Nanobody mutations against a DUF3168 domain-containing protein

The target was a DUF3168 domain-containing protein from Planctomycetota.

Target sequence: MLRLEHALYTRWSEDATLVGLIPPQNVWTGCQTPPRLPGACLRCLAEERAWLTAKPEWADRIHIQVTLWSESFDHLRKSLDAVRRVYHGASLDLGDGGRVVRVTYRRMTIEDQEHNVWRGTVEFDALALRPVVTT

Starting nanobody, numbered sequentially: QVQLQESGGGLVQAGGSLRLSCAASGRIFGIRWVGWFRQAPGKEREFVAAIKWSGSSTNYADSVKGRFTISRDNAKNTVYLQMNSLKPEDTAVYYCAALVLLPSGRPFLYWGQGTQVTVSS

Computed backbone of the complex, before any changes:
Amino acid sequence: MLRLEHALYTRWSEDATLVGLIPPQNVWTGCQTPPRLPGACLRCLAEERAWLTAKPEWADRIHIQVTLWSESFDHLRKSLDAVRRVYHGASLDLGDGGRVVRVTYRRMTIEDQEHNVWRGTVEFDALALRPVVTT
Amino acid sequence: QVQLQESGGGLVQAGGSLRLSCAASGRIFGIRWVGWFRQAPGKEREFVAAIKWSGSSTNYADSVKGRFTISRDNAKNTVYLQMNSLKPEDTAVYYCAALVLLPSGRPFLYWGQGTQVTVSS
Repeated sequence: MLRLEHALYTRWSEDATLVGLIPPQNVWTGCQTPPRLPGACLRCLAEERAWLTAKPEWADRIHIQVTLWSESFDHLRKSLDAVRRVYHGASLDLGDGGRVVRVTYRRMTIEDQEHNVWRGTVEFDALALRPVVTT
Repeated sequence: QVQLQESGGGLVQAGGSLRLSCAASGRIFGIRWVGWFRQAPGKEREFVAAIKWSGSSTNYADSVKGRFTISRDNAKNTVYLQMNSLKPEDTAVYYCAALVLLPSGRPFLYWGQGTQVTVSS
């Protein structure tokens, strides 16, 4: 999960539109609430070993949550749409021989918070292929 | 650690053209991309265009596609924004921004000072 969160963070930083909405210094991995607004948290919530491929490689399903916080509803909506665009259909290198072959958008929610602060969440599934560890 | 020097702003008539320049200096080898953003009075800062430091790809906001062109001169470490067919709606302060990978591997966004572009009707 840690390598996938770093790969997601790297992909965020490479999209200038998304960076313009929420700069990388306001994006954290593994948080529930960012310490600054507008801000975002990138989290891998669950990992599930799905099957063994013929190569062989393990096929793993990983559940990803991206949570965004903003004081503007319009800014939040634009940011959620940009997050969906950046990650849906993405392929990612995990840097250790593993790779994500596809990130798939699943759902998006928006919640009112107090004092004109808005929270939005985008959820994805990632299909990762990882080498079988041998000696 | 990266300094960005913008130039080329000014007053121009609608339908005219301007070219903005953003010269990068300092720790430039960590730059991943350079882009332009703009902010009109009373509006949020918005993305305009970006180019990868390698020169491999460009990206544009829908509102400027076909009118603006971003390019890079490797020898001068300078990024240009050619703005053609300017409209009054393009009036804004234009900011150069660079995404840089720090030695720690963390990306960090640096901003220029901004340059005013005013398009009169």

All structures and binding effects were computed, and none was tested by experiment.

The first mutant combined Arg32Trp and Leu99Pro. In the starting nanobody, the initial reference, Arg32 of CDR1 formed a salt bridge with target Glu14, and Leu99 of CDR3 lay against target Ser13. With both mutations included, the binder was predicted to fall far short of the reference. No reliable pose emerged. Lost charge pairing or a proline-distorted loop could have been responsible.

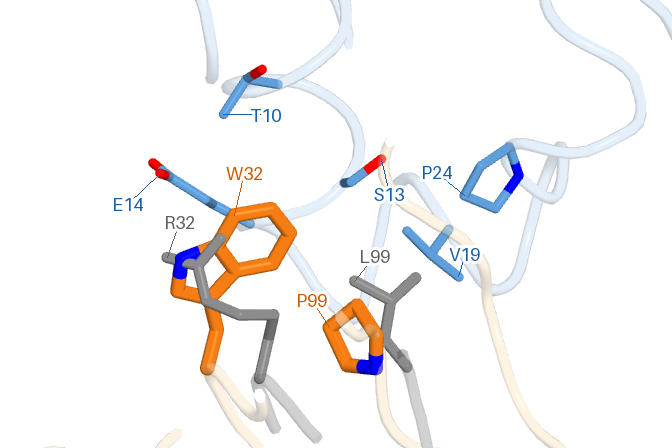
Arg32Trp and Leu99Pro near target Ser13 and Glu14, with old side chains gray, new ones orange and target residues blue. The close-ups each come from a single predicted structure, whose polar contacts are dashed; the text follows the consensus of the predictions, so the two can differ.

Lys52Tyr replaced a CDR2 residue that only grazed target Glu14. The prediction was essentially no change in binding. Tyrosine hydrogen-bonded to the backbone of target Ala16, apparently to little advantage, and was not retained.

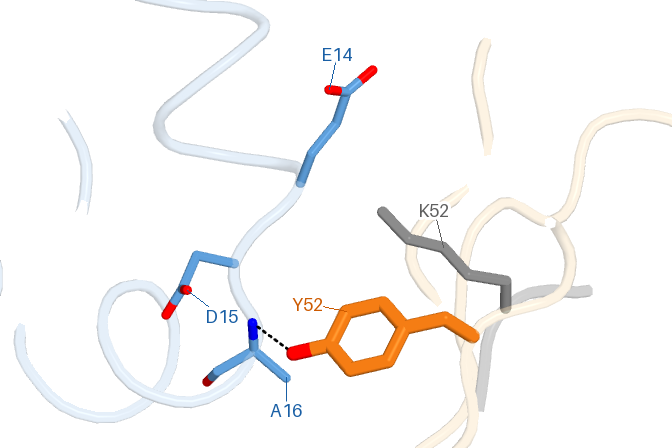
Lys52Tyr beside target Glu14, Asp15 and Ala16.

Leu99Val shortened the side chain that touched target Ser13. Under this mutation, predicted affinity went up, and the mutant became the reference. Valine packed against target Val19 instead, a hydrophobic match. Elsewhere, framework Glu44 gained a salt bridge with target Lys78, binder Arg106 a hydrogen bond to the target Gln25 backbone, and binder Leu109 contact with target Pro23. The smaller residue may have let the nanobody settle more closely.

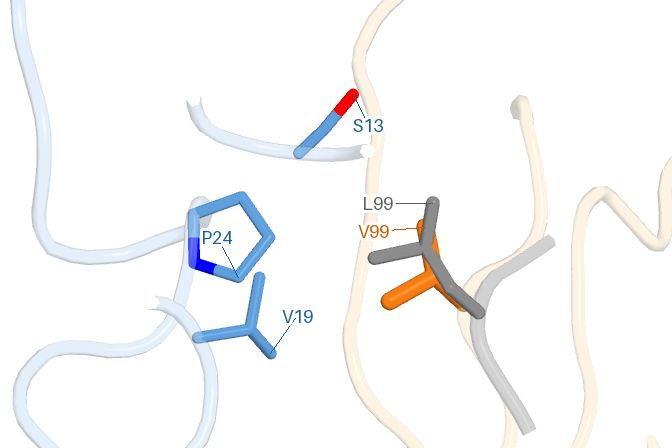
Leu99Val with target Ser13, Val19 and Pro24.

Leu109Phe altered a CDR3 residue that packed against target Val19 and Pro23 and hydrogen-bonded through its backbone to target Gln25. This mutation greatly worsened predicted binding. The mutant had no dependable pose, suggesting that a rigid ring did not fit where leucine had.

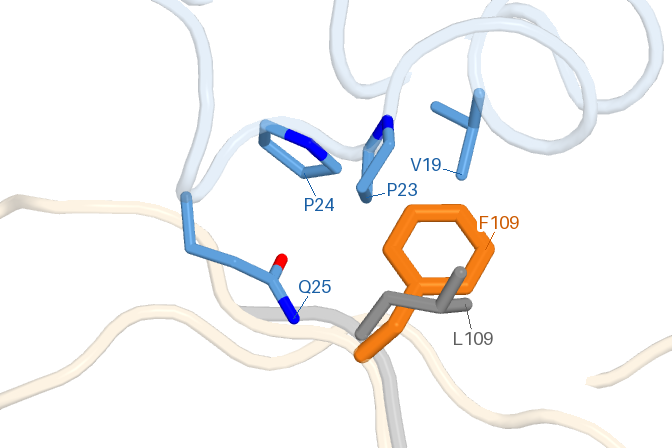
Leu109Phe, overlaid on the reference pose, with target Val19, Pro23 and Gln25.

Val99Leu and Arg106His came next. Val99 touched target Val19, while Arg106 of CDR3 packed against target Tyr9 and hydrogen-bonded to both it and the target Gln25 backbone. With these mutations, the complex was expected to form far less readily. Leucine returned to target Ser13, and histidine held no stable contact. Undoing the earlier gain probably compounded the loss of arginine's reach.

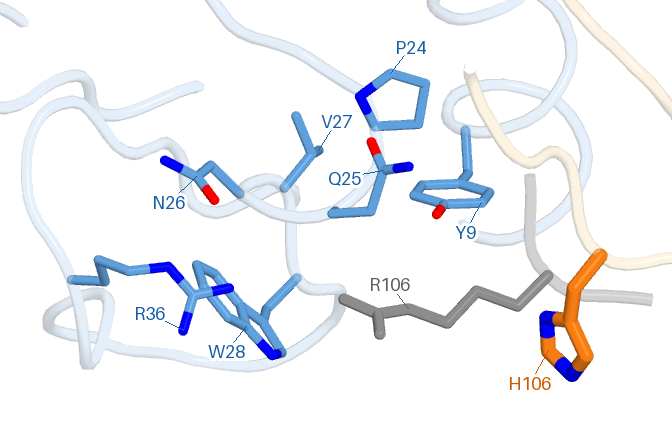
Arg106His near target Tyr9, Gln25 and Trp28.

Leu109Tyr again replaced the leucine resting on target Val19 and Pro23. With tyrosine there, the binder was predicted to underperform the reference badly. As with phenylalanine, no credible pose appeared, reinforcing the inference that this site had little room for an aromatic ring.

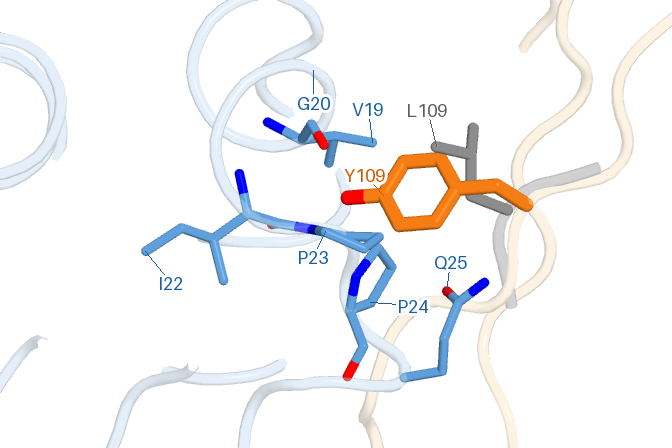
Leu109Tyr, overlaid on the reference pose, with target Val19, Pro23 and Gln25.

Arg32His changed the binder's salt-bridge partner for target Glu14. The predicted result was a worse binder. Histidine still touched the glutamate but, being shorter and mostly uncharged, presumably could not supply the same attraction.

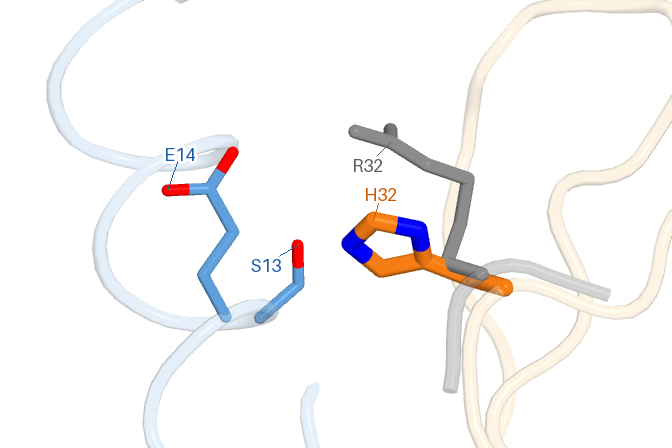
Arg32His beside target Ser13 and Glu14.

Arg106Pro and Phe108Leu changed two CDR3 residues, the arginine bonded to target Tyr9 and Gln25 and the phenylalanine lying against that glutamine. Under this pair, modeled affinity dropped sharply. Proline kept only packing against Tyr9, and leucine made no lasting contact. Binder Arg32 gained packing on target Glu14, but binder Leu109 lost its backbone bond to Gln25. Either mutation might have unsettled the loop.

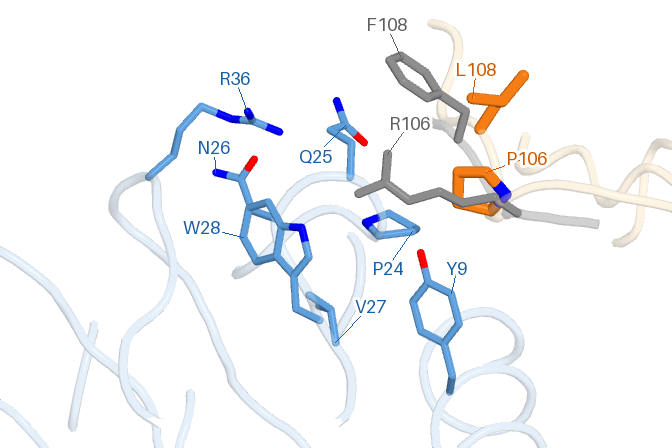
Arg106Pro and Phe108Leu with target Tyr9, Pro24 and Gln25.

Lys52Asn was paired with Leu109Phe, changing a residue at the fringe of target Glu14 and one seated on target Val19 and Pro23. The combination severely weakened predicted binding and yielded no trustworthy pose. Leu109Phe had done this alone, so little could be learned about the asparagine.

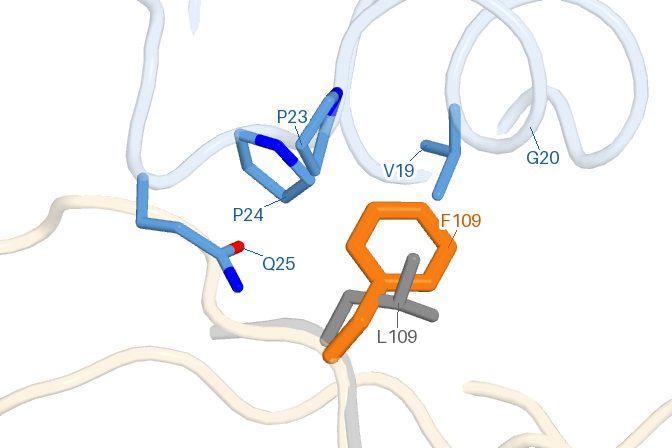
Leu109Phe, overlaid on the reference pose, near target Val19, Gly20 and Pro23.

Phe108Tyr added a hydroxyl to the ring that lay against target Gln25. After this mutation, the complex was expected to form about as readily. Tyrosine preserved the contact, suggesting that the hydroxyl was simply tolerated. The reference kept phenylalanine.

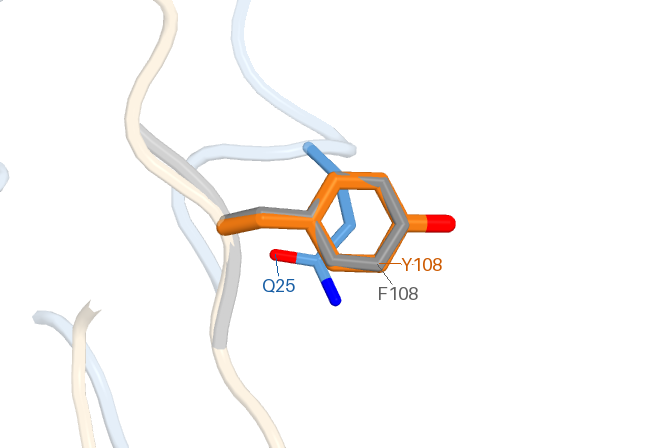
Phe108Tyr beside target Gln25.

Arg106Ser and Leu109Tyr replaced the arginine bonded to target Tyr9 and Gln25 and the leucine on target Val19 and Pro23. Carrying both, the binder was predicted to trail the reference by a wide margin. No convincing pose was found. Leu109Tyr sufficed to explain this, leaving serine's effect unknown.

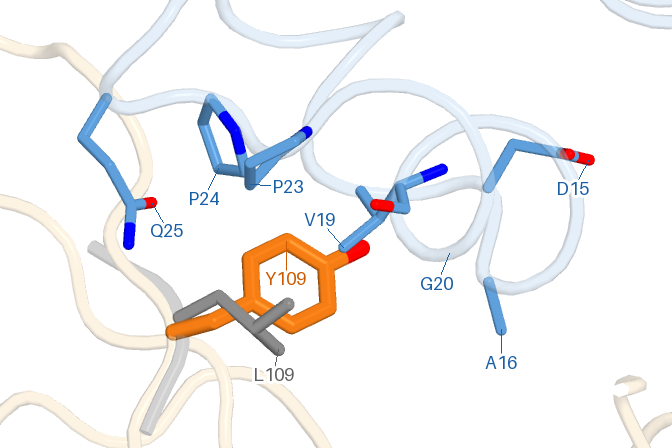
Leu109Tyr, overlaid on the reference pose, among target Val19, Pro23 and Gln25.

Ala50Met and Pro107Trp enlarged two residues. Ala50 of CDR2 scarcely reached target Ala16, and Pro107 of CDR3 packed against target Tyr9, Ser13 and Pro24. The prediction was a much better binder, which became the reference. Methionine packed on Ala16, while tryptophan kept proline's contacts and added backbone hydrogen bonds to target Tyr9 and Gln25. Binder Arg106 reached target Trp28, although the Arg32 salt bridge and the Val99 contact disappeared. Fuller packing and a backbone NH, which proline lacks, plausibly helped, but neither mutation was tested alone.

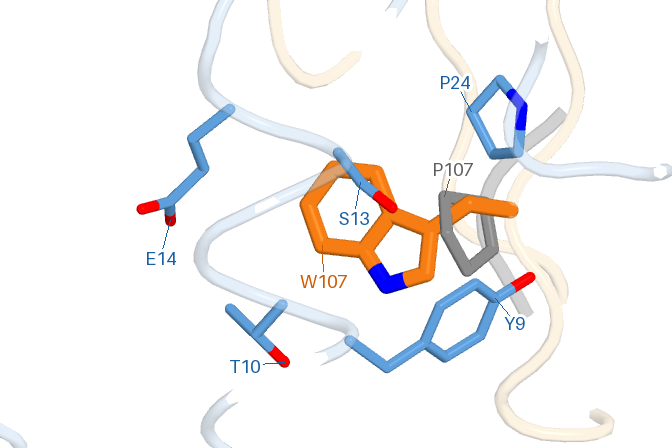
Pro107Trp with target Tyr9, Ser13 and Pro24.

Met50Asp and Arg106Leu followed. Met50 covered target Ala16, and Arg106 now packed on target Tyr9 and Trp28 and hydrogen-bonded to Tyr9 and the target backbone at Pro24, Gln25 and Val27. Under these mutations, predicted affinity fell steeply, and no reliable pose remained. A charge against nonpolar alanine, the loss of arginine's hydrogen bonds, or both could have been the cause.

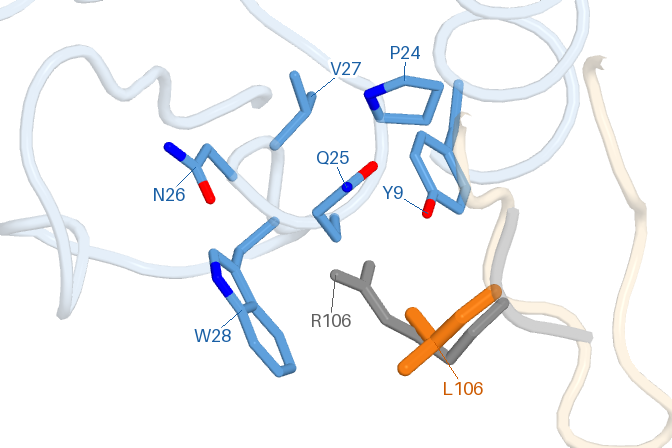
Arg106Leu, overlaid on the reference pose, with target Tyr9, Gln25, Val27 and Trp28.

Arg106Thr and Trp107Phe altered that same arginine and the tryptophan lying on target Tyr9, Ser13 and Pro24. Together they left predicted binding about the same and were not adopted. Threonine only brushed Tyr9. Phenylalanine kept tryptophan's contacts and added target Thr10, while binder Val99 regained target Val19. These gains may have offset the lost arginine bonds.

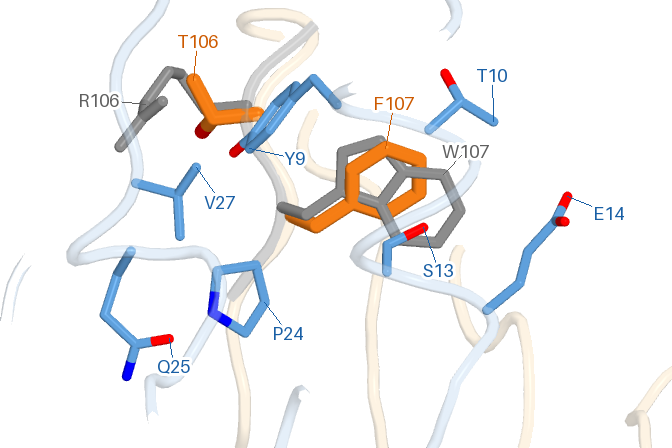
Arg106Thr and Trp107Phe near target Tyr9, Thr10, Ser13 and Gln25.

Trp107Phe was then combined with Phe108Tyr, changing the rings on target Tyr9, Ser13 and Pro24 and on target Gln25, respectively. With both, the complex was expected to form more readily, and the mutant became the reference. Phe107 again added target Thr10, Tyr108 stayed on Gln25, and binder Val99 recovered target Val19. Binder Arg106 lost its packing on Tyr9 but kept its hydrogen bonds. Since Phe108Tyr had been neutral in an earlier background, Phe107 was the likelier contributor, though it was never isolated.

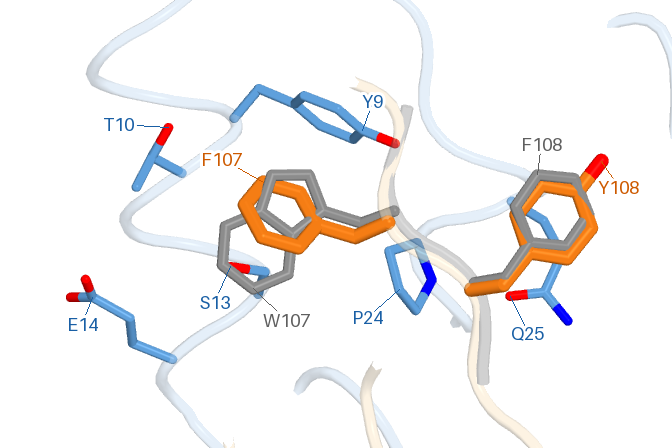
Trp107Phe and Phe108Tyr with target Tyr9, Thr10, Pro24 and Gln25.

This mutant was the best overall, with a confidently modeled interface and far better predicted binding than the start. It carried Ala50Met, Leu99Val, Pro107Phe and Phe108Tyr.

Final sequence: QVQLQESGGGLVQAGGSLRLSCAASGRIFGIRWVGWFRQAPGKEREFVAMIKWSGSSTNYADSVKGRFTISRDNAKNTVYLQMNSLKPEDTAVYYCAAVVLLPSGRFYLYWGQGTQVTVSS

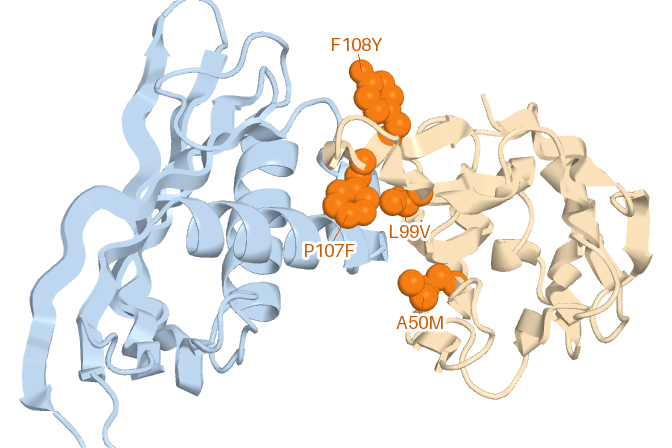
The final complex, with the target pale blue, the binder pale orange and side chains differing from the start as orange spheres.

The predictions favored a CDR3 that gripped target Tyr9 and the Pro23 to Gln25 loop, with aromatic residues at binder positions 107 and 108 and backbone hydrogen bonds from 107 and 109. Arginine at 106 offered further bonds, although threonine was tolerated alongside Phe107. Target Val19 suited compact aliphatic partners, Val99 and Leu109. Binder Trp33, Phe37, Phe47 and Met50 covered the target helix around Ala16 with largely nonpolar side chains, and binder Glu44 paired with target Lys78.

The predictions most clearly disfavored aromatic rings at binder position 109. Leucine at 99 and histidine at 32 also fared worse, though the final design did without the Arg32 salt bridge. Proline at 99, aspartate at 50, leucine at 108, and histidine, proline, serine or leucine at 106 appeared only in poorly scoring pairs, and so remained suspect rather than individually excluded.